# Substitution by substitution: an antibody Fv against a heavy-metal-associated domain protein

The target is a heavy-metal-associated domain protein from Bacillota.

Target sequence: MGTITKQYTLEGLCCGNCAAKIKKDVSLLNGVRSADVNTDTALLSLEIDSGWNPDVLSGEITRIAAAHDEDIIVKEALA

Starting Fv, numbered sequentially along each chain: VH: EVQLVESGGVLVKPGGSLKLSCAASGFTFDEYPMSWVRQTPEKRLEWVATISRLGTSTYYTDDVKGRFTVSRDNARNNLFLQMSHLRSEDTGIYYCSRLRTLGAFAFWGRGTTLTVSS VL: DIQMTQSPTSLSVSVGETVTITCRISENVNNMVAWYQQKEGKSPQLLVYARSNLADGVPSRFSGSGSGTQYSLKINSLQSEDFGNYYCQHHYDYTKTFGGGTKVEIK

Structure prediction before any mutation:
């Protein structure tokens, strides 16, 4: 099975450590091979197993972000 | 263009109270966390308070906890700092700032001057 | 609190010289260091964030570097509009501490 890349923007972050914690927690999701956050844009880039449901993935990232700050917005980035 | 305009700074006696305001324009206010940063007469910069974009979370430097309250009115694009039990050490220029992602202070207002003196 | 020790306190330099300002930090802030410029009578302006990202509109003669507990701001070929005060600051956690400042003035 191959992997695909998905990208999300994290809006409303108040600190750099918040981004690092979200990256770490997202990287622990089943089927996520790697996660990285761009230090300029706070773009979250994931390498994931093909077959992830995009709505489920978006929901899981939102839940993780909200655990750190309820006011963070997670948006899927357009290609 | 992003504009941040602080107001309300005046001379106040120790123990007094004061509310500072910051009027924001040129951006979608409720998309950004906001902060208050002050500059002492010695030119030191000190972070005072941060409020998340919808106001669900607020954060304060230790020496203002219990005395200062940050708030926002997203419908009117205003940020506030309610201050009480003012001390001479609170004297300075108070800046309103819009945070960028990752929490740096990307945009600053022109400042409003608070003097706490007998 | 994370403490920021900035050096030097002041510099006297000529236009065209290269300036380096250093910020030593009491703990590892994972590159979450910003630099600000404040000209006389003006508000601070963001120059650099997350160690090395230039803010919009900042000339490329400014650069940030460092890691761990030590970070630097470099100004290559200083211009007349670059004189003023410079501050480092961490944006690692919610407490955002500033360095004491460096005054860069004309020789």
């Amino acid at each position: 099975m191959g992997t695909i890349t998905k990208q999300y923007t994290l809006e409303g972050l108040c600190c750099g450590n918040c981004a690092a914690k979200i990256k770490k927690d997202v990287s622990l999701l089943n089927g996520v091979r790697s996660a990285d956050v761009n230090t300029d844009t706070a773009l979250l880039s994931l390498e994931i197993d093909s077959g992830w449901n995009p709505d489920v993935l978006s929901g899981e990232i939102t839940r993780i972000a909200a655990a750190h700050d309820e006011d963070i917005i997670v948006k899927e980035a357009l290609a | 263009e992003v504009q941040l305009v602080e107001s309300g700074g005046v001379l106040v006696k120790p123990g007094g109270s004061l509310k500072l305001s910051c009027a924001a324009s040129g951006f979608t206010f409720d998309e950004y966390p906001m902060s208050w940063v002050r500059q002492t007469p010695e030119k030191r910069l000190e972070w005072v308070a941060t409020i998340s974009r919808l106001g669900t979370s607020t954060y304060y430097t230790d020496d203002v906890k219990g005395r200062f309250t940050v708030s926002r009115d997203n419908a009117r694009n205003n940020l506030f700092l309610q201050m009480s039990h003012l001390r001479s050490e609170d004297t300075g220029i108070y800046y309103c700032s819009r945070l960028r992602t990752l929490g740096a202070f990307a945009f600053w207002g022109r400042g409003t001057t608070l003097t706490v003196s007998s | 609190d994370i403490q920021m020790t900035q050096s030097p306190t002041s510099l006297s330099v000529s236009v065209g010289e290269t300036v380096t300002i250093t910020c030593r930090i009491s703990e590892n802030v994972n590159n979450m260091v910003a630099w600000y410029q404040q000209k006389e009578g003006k508000s601070p302006q963001l120059l650099v964030y997350a160690r090395s990202n230039l803010a919009d509109g900042v000339p490329s003669r400014f650069s940030g570097s460092g890691s761990g507990t030590q970070y630097s701001l470099k100004i290559n070929s200083l211009q007349s509009e670059d004189f003023g005060n410079y501050y480092c600051q961490h944006h690692y956690d919610y407490t955002k501490t500033f360095g004491g400042g460096t005054k860069v003035e004309i020789k």

Every structure and binding change here comes from a computational model judging predicted interfaces, and none has been measured.

## Light-chain D93Y

Light-chain D93, in CDR-L3, only grazes target C15. If it becomes tyrosine, does binding suffer?

Prediction: Yes, binding is expected to suffer badly.

The model can no longer place the Fv on the target with confidence. A bulky ring may not fit this part of the loop, though the aspartate's faint contact does little to explain so large a loss. The starting design remains the incumbent, the best design so far and the base for the next variant.

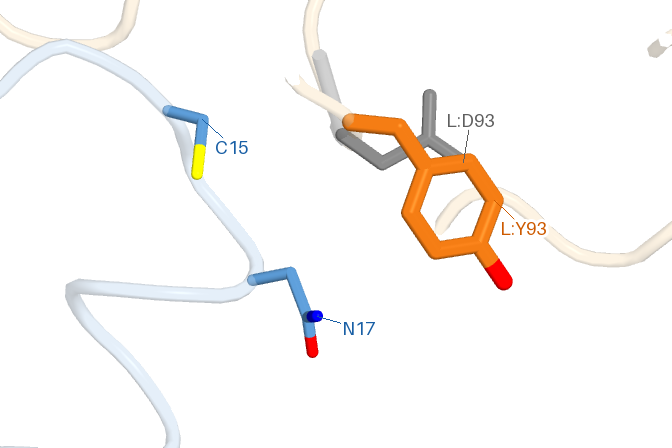
Light-chain D93Y, with the old side chain in gray, the new one in orange, and target C15 and N17 in blue. Here and below, any dashes link polar atoms that lie close in one sampled model; the discussion ignores those that don't recur across predictions.

## Heavy-chain L54N

In CDR-H2, heavy-chain L54 rests against target D71 and hydrogen bonds to it through the backbone. Is binding lost with L54N?

Prediction: Yes, modelled binding declines sharply.

No reliable binding pose emerges. Asparagine has the same backbone donor to offer, so the trouble may lie in how the shorter, polar side chain affects packing or loop shape. Leucine stays.

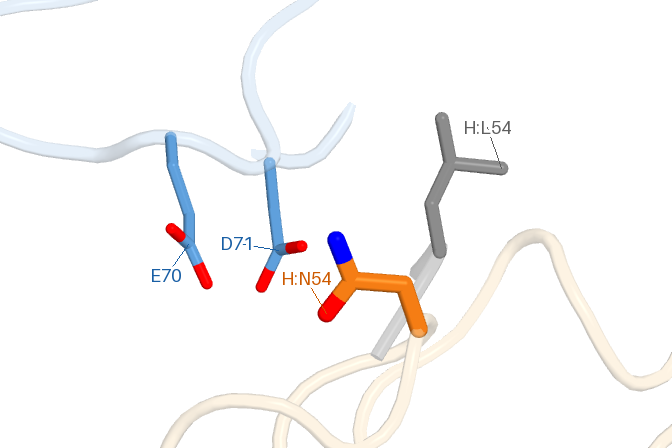
Heavy-chain L54N beside target E70 and D71.

## Heavy-chain P33V

Heavy-chain P33, in CDR-H1, sits against target G12 and C14. Should we expect valine to improve the binder?

Prediction: No, expect no meaningful change.

Valine keeps the G12 contact and gives up C14, while heavy-chain R53 now also touches G12. One small nonpolar residue seems to serve about as well as the other, and the incumbent keeps its proline.

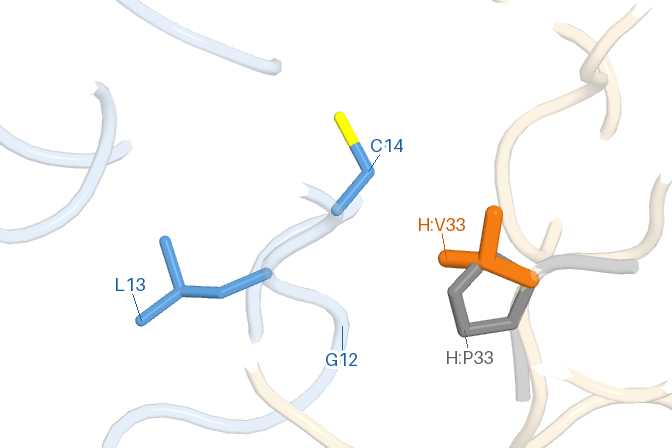
Heavy-chain P33V with target G12, L13 and C14.

## Light-chain V29I

Light-chain V29, in CDR-L1, makes no consistent contact with the target. How does predicted affinity respond to V29I?

Prediction: It holds steady.

Isoleucine stays out of reach of the target too. Light-chain Y92 gains a hydrogen bond to target N17, without evident benefit, and the substitution is not carried forward.

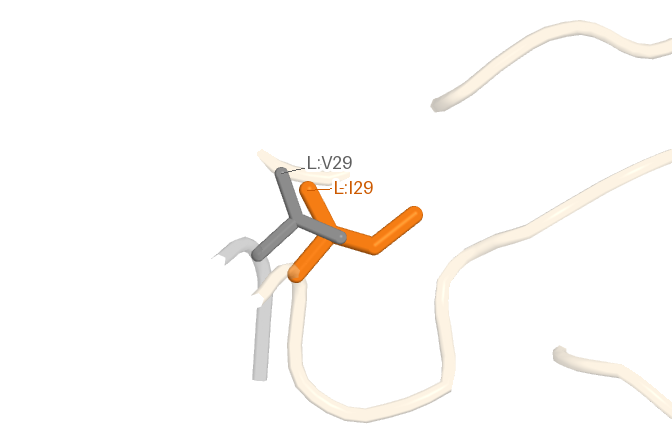
Light-chain V29I, with no target residue near enough to draw.

## Heavy-chain L54K

This variant puts lysine in place of heavy-chain L54, which leans on target D71 and binds it through the backbone. Does that hurt binding?

Prediction: Yes, computed binding weakens.

The loss is smaller than with asparagine, but the pose is again uncertain. A positive charge beside an aspartate is apparently not enough to replace what leucine provides. The incumbent stands.

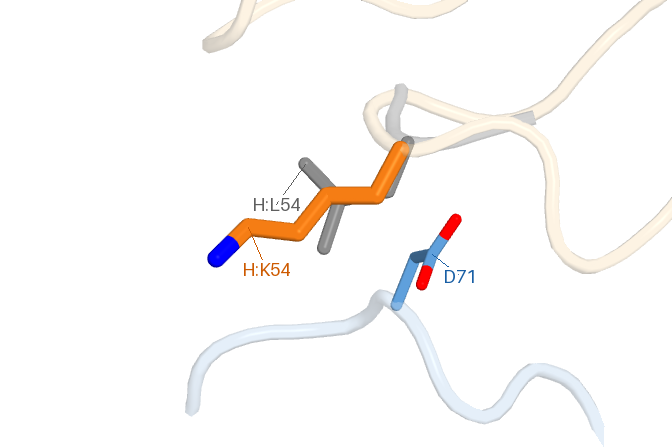
Heavy-chain L54K next to target D71.

## Light-chain Y92Q

Light-chain Y92, in CDR-L3, lies against target N17, and their backbones share a hydrogen bond. Is binding lost with glutamine here?

Prediction: Yes, predicted binding falls steeply.

The model finds no dependable arrangement for the complex. A flexible amide lacks tyrosine's broad, flat face, which may be what steadies this loop against the target helix. Tyrosine is retained.

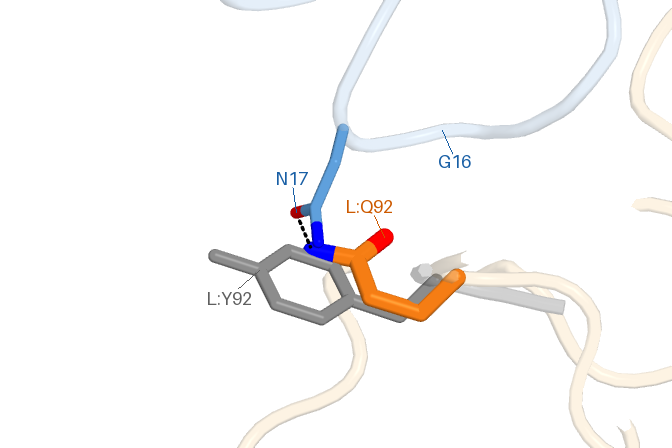
Light-chain Y92Q near target G16 and N17.

## Heavy-chain T50M

Heavy-chain T50, in CDR-H2, just brushes target C14. If we introduce methionine, should the binder improve?

Prediction: No, expected binding is about the same.

The longer side chain makes fuller contact with C14, but heavy-chain L102 stops packing against target G16. The gain and loss may cancel, and T50M is left behind.

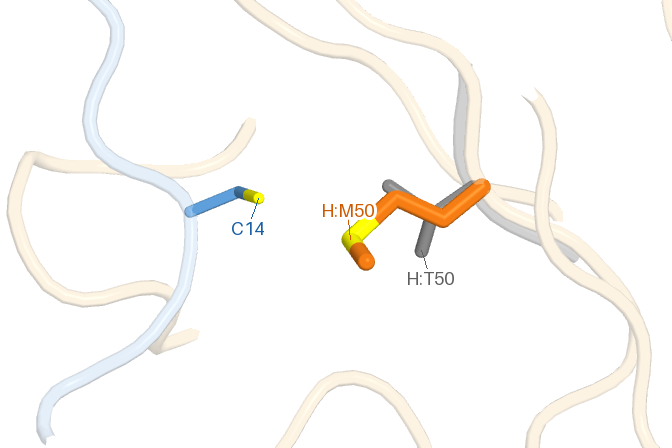
Heavy-chain T50M and target C14.

## Heavy-chain T56K

Heavy-chain T56, in CDR-H2, touches target E70 and hydrogen bonds to D71 through both backbone and side chain. What does T56K do to predicted affinity?

Prediction: It barely moves.

Lysine keeps the backbone bond and lies along D71, but loses the side-chain bond and the E70 contact, and forms no salt bridge. Elsewhere, heavy-chain E31 comes close to the like-charged target E11. The added positive charge seems to find no firm partner, and the incumbent is unchanged.

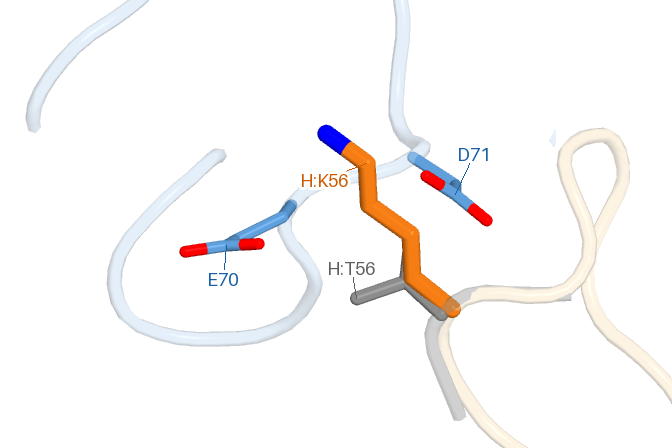
Heavy-chain T56K alongside target E70 and D71.

## Light-chain Y92W

Here tryptophan replaces light-chain Y92, which meets target N17 through packing and a backbone hydrogen bond. Does binding suffer?

Prediction: No, modelled binding improves.

W92 spreads across target G16, N17 and A20, and its backbone now bonds to G16 as well as N17. Light-chain D93 gains a hydrogen bond to N17, although heavy-chain L102 loses its packing against G16.

Glycine and alanine leave an open patch on the helix that a wide ring can cover. Together with the glutamine result, this suggests that aromatic surface is what counts here. The Y92W variant becomes the incumbent.

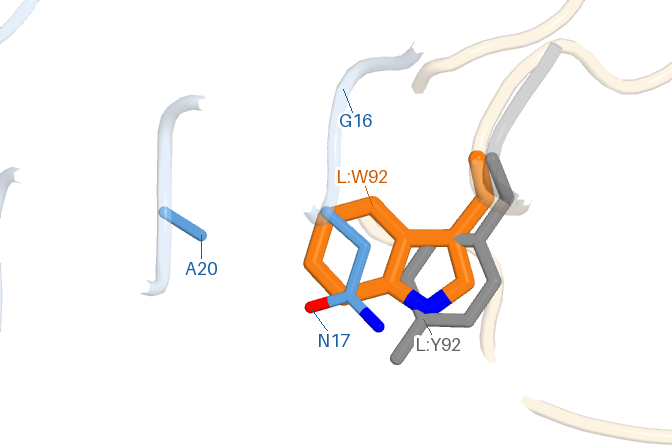
Light-chain Y92W with target G16, N17 and A20.

## Heavy-chain L54H

Heavy-chain L54 still packs against target D71 and holds it by a backbone hydrogen bond. Is binding lost with histidine?

Prediction: Yes, computed binding drops heavily.

As with asparagine and lysine, the model cannot settle on a trustworthy pose. A rigid, polar ring may be a poor match for the space leucine fills, though there are no dependable contacts to confirm that. The incumbent keeps L54.

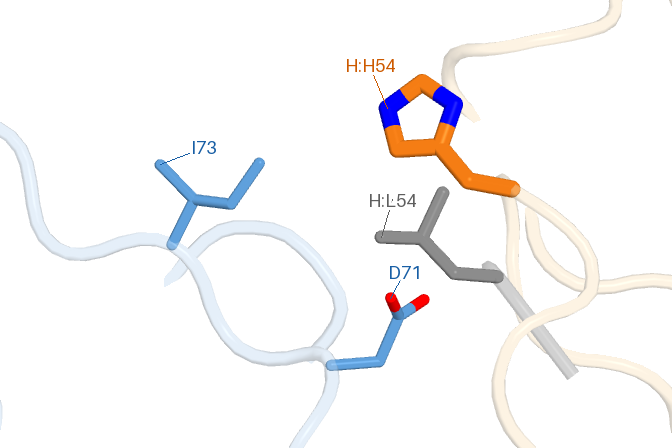
Heavy-chain L54H near target D71 and I73.

## Light-chain Y94D

In the incumbent, light-chain Y94 of CDR-L3 covers target C14 and C15. Should we expect Y94D to improve the binder?

Prediction: No, expect a large decline.

Aspartate hardly reaches either cysteine. Other contacts go too: heavy-chain T56 with target E70, heavy-chain L99 with target C14, and the hydrogen bond from light-chain D93 to target N17. The cysteines probably favor a broad ring over a short, charged group, and removing it seems to loosen the wider interface. Y94 stays.

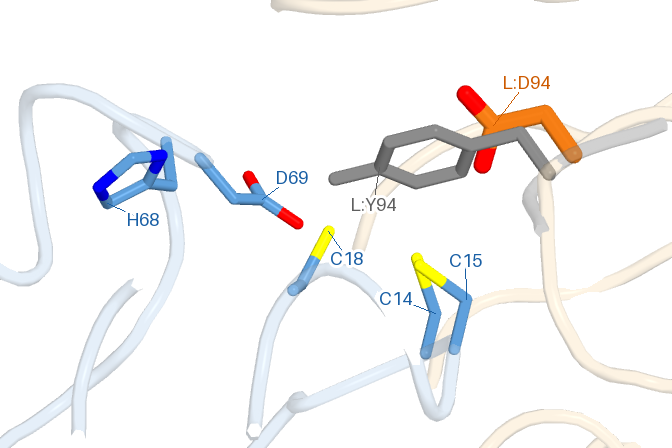
Light-chain Y94D with target C14, C15, C18, H68 and D69.

## Heavy-chain G55N

Heavy-chain G55, in CDR-H2, gives a backbone hydrogen bond to target D71. How does predicted affinity change with asparagine?

Prediction: It falls.

The backbone bond survives and heavy-chain T56 gains packing against D71, so the contacts do not explain the decline. Possibly the loop prefers a backbone shape that glycine adopts more easily. The substitution is dropped.

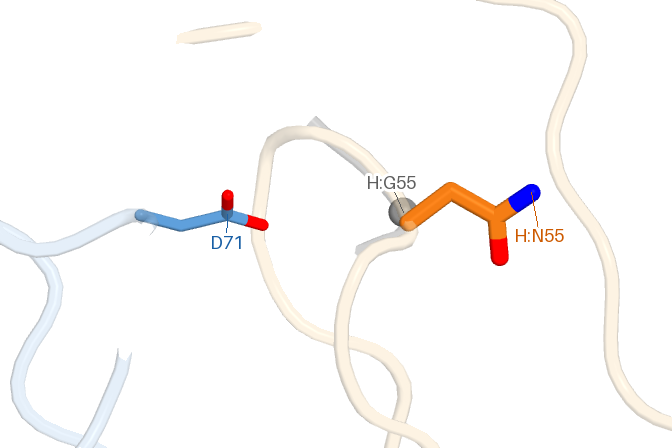
Heavy-chain G55N beside target D71.

## Heavy-chain L102M

Heavy-chain L102, in CDR-H3, now touches target L13 and T39 and makes backbone hydrogen bonds with L13 and G16. If it becomes methionine, does binding suffer?

Prediction: No, binding is expected to strengthen.

M102 preserves those interactions and extends its packing to target G16, A19 and A42, while heavy-chain L99 loses touch with target C14. Longer and unbranched, methionine can probably thread further into this largely nonpolar site. L102M joins light-chain Y92W in the new incumbent.

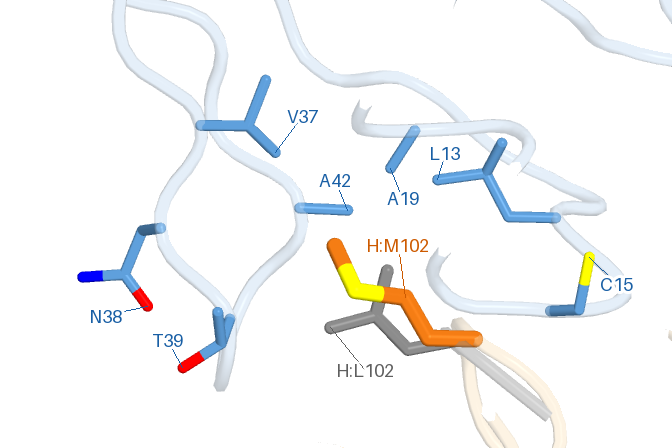
Heavy-chain L102M among target L13, C15, A19, V37, N38, T39 and A42.

## Light-chain H91W

Light-chain H91, in CDR-L3, shares a backbone hydrogen bond with target G16. Is binding lost with H91W?

Prediction: Yes, modelled binding declines severely.

The Fv no longer docks convincingly. With the two backbones so close, there may be no room for a larger ring, even though tryptophan suits the neighboring position. Histidine is retained.

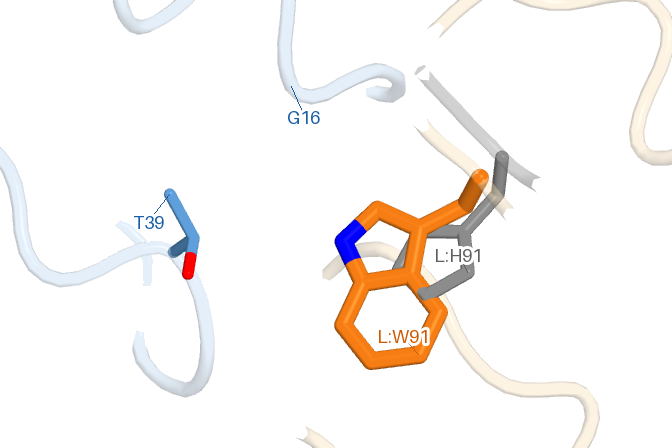
Light-chain H91W near target G16 and T39.

## Heavy-chain L54R

This variant swaps heavy-chain L54, with its packing and backbone bond to target D71, for arginine. Should the binder improve?

Prediction: No, expect essentially unchanged binding.

R54 keeps both interactions, adds a salt bridge to D71 and hydrogen bonds to the backbone of target E70. Heavy-chain T56 shifts its packing from E70 to D71.

These polar bonds may just repay the cost of losing leucine, which asparagine, lysine and histidine apparently cannot do. With no net gain, the incumbent keeps L54.

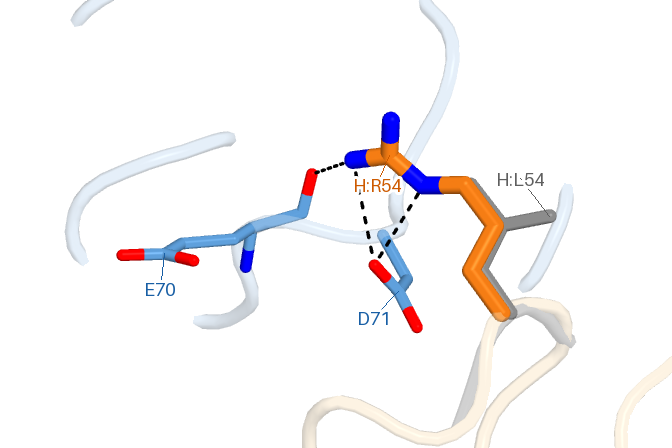
Heavy-chain L54R with target E70 and D71.

## Heavy-chain T56R

Heavy-chain T56 touches target E70 and hydrogen bonds to D71 through its backbone and hydroxyl. What happens to predicted affinity with T56R?

Prediction: It rises.

R56 keeps the backbone bond, lies against both acidic residues, forms a salt bridge with D71 and hydrogen bonds to the E70 backbone. Lysine, tried on an earlier incumbent, made neither of those last bonds. The likely advantage is arginine's guanidinium group, which can engage several acceptors at once. T56R is carried into the incumbent.

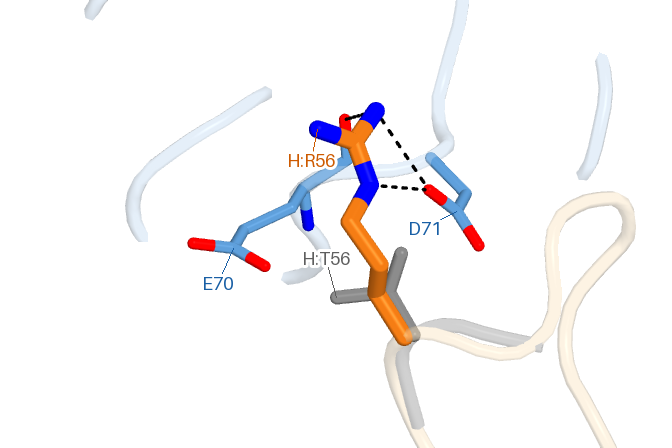
Heavy-chain T56R with target E70 and D71.

## Heavy-chain R53Y

Heavy-chain R53, in CDR-H2, rests against target D71 and I73 and hydrogen bonds to the D71 backbone. Does binding suffer with tyrosine?

Prediction: Yes, computed binding suffers greatly.

Y53 keeps those contacts and adds target G12, while heavy-chain M102 loses contact with target C15. That hardly accounts for the size of the drop. Removing a positive charge beside an acidic loop may contribute. The incumbent keeps R53.

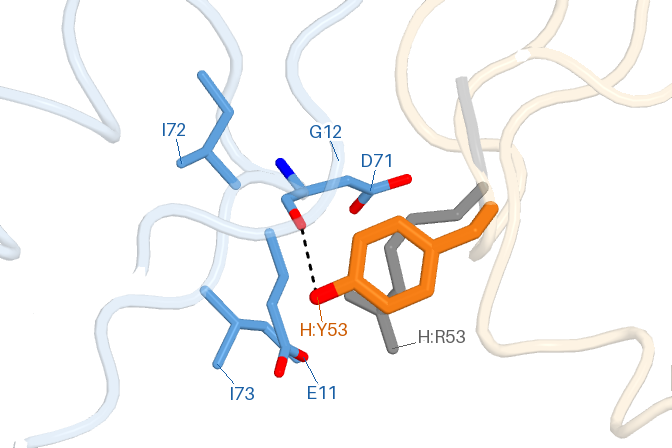
Heavy-chain R53Y among target E11, G12, D71, I72 and I73.

## The best design

The best design combines light-chain Y92W with heavy-chain L102M and T56R. It is predicted to bind far better than the starting Fv, and its interface is modelled with confidence.

Final Fv: VH: EVQLVESGGVLVKPGGSLKLSCAASGFTFDEYPMSWVRQTPEKRLEWVATISRLGRSTYYTDDVKGRFTVSRDNARNNLFLQMSHLRSEDTGIYYCSRLRTMGAFAFWGRGTTLTVSS VL: DIQMTQSPTSLSVSVGETVTITCRISENVNNMVAWYQQKEGKSPQLLVYARSNLADGVPSRFSGSGSGTQYSLKINSLQSEDFGNYYCQHHWDYTKTFGGGTKVEIK

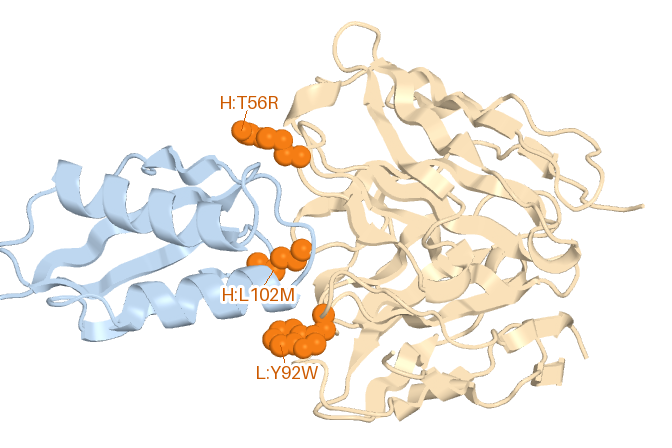
The final complex, with the target in pale blue, the Fv in pale orange and the substituted side chains as orange spheres.

## What this target wants from a binder

Around target L13 to A20, the predictions favor broad packing backed by backbone hydrogen bonds. That means tryptophan at light-chain 92 over G16, N17 and A20, tyrosine at light-chain 94 by the cysteines, and flexible methionine at heavy-chain 102 reaching toward A19 and A42.

At target E70 and D71, they favor a CDR-H2 loop that grips D71 through its backbone, with arginine at heavy-chain 53 and 56, glycine at 55, and leucine or arginine at 54. Lysine's charge alone brings no predicted gain at 54 or 56. Target D40 is held by heavy-chain R100 and light-chain Y49 and N53, though no variant tests those contacts.

The predictions argue against tryptophan at light-chain 91, tyrosine at light-chain 93, and trading the rings at light-chain 92 and 94 for smaller polar groups. They also disfavor asparagine, histidine or lysine at heavy-chain 54, asparagine at 55 and tyrosine at 53.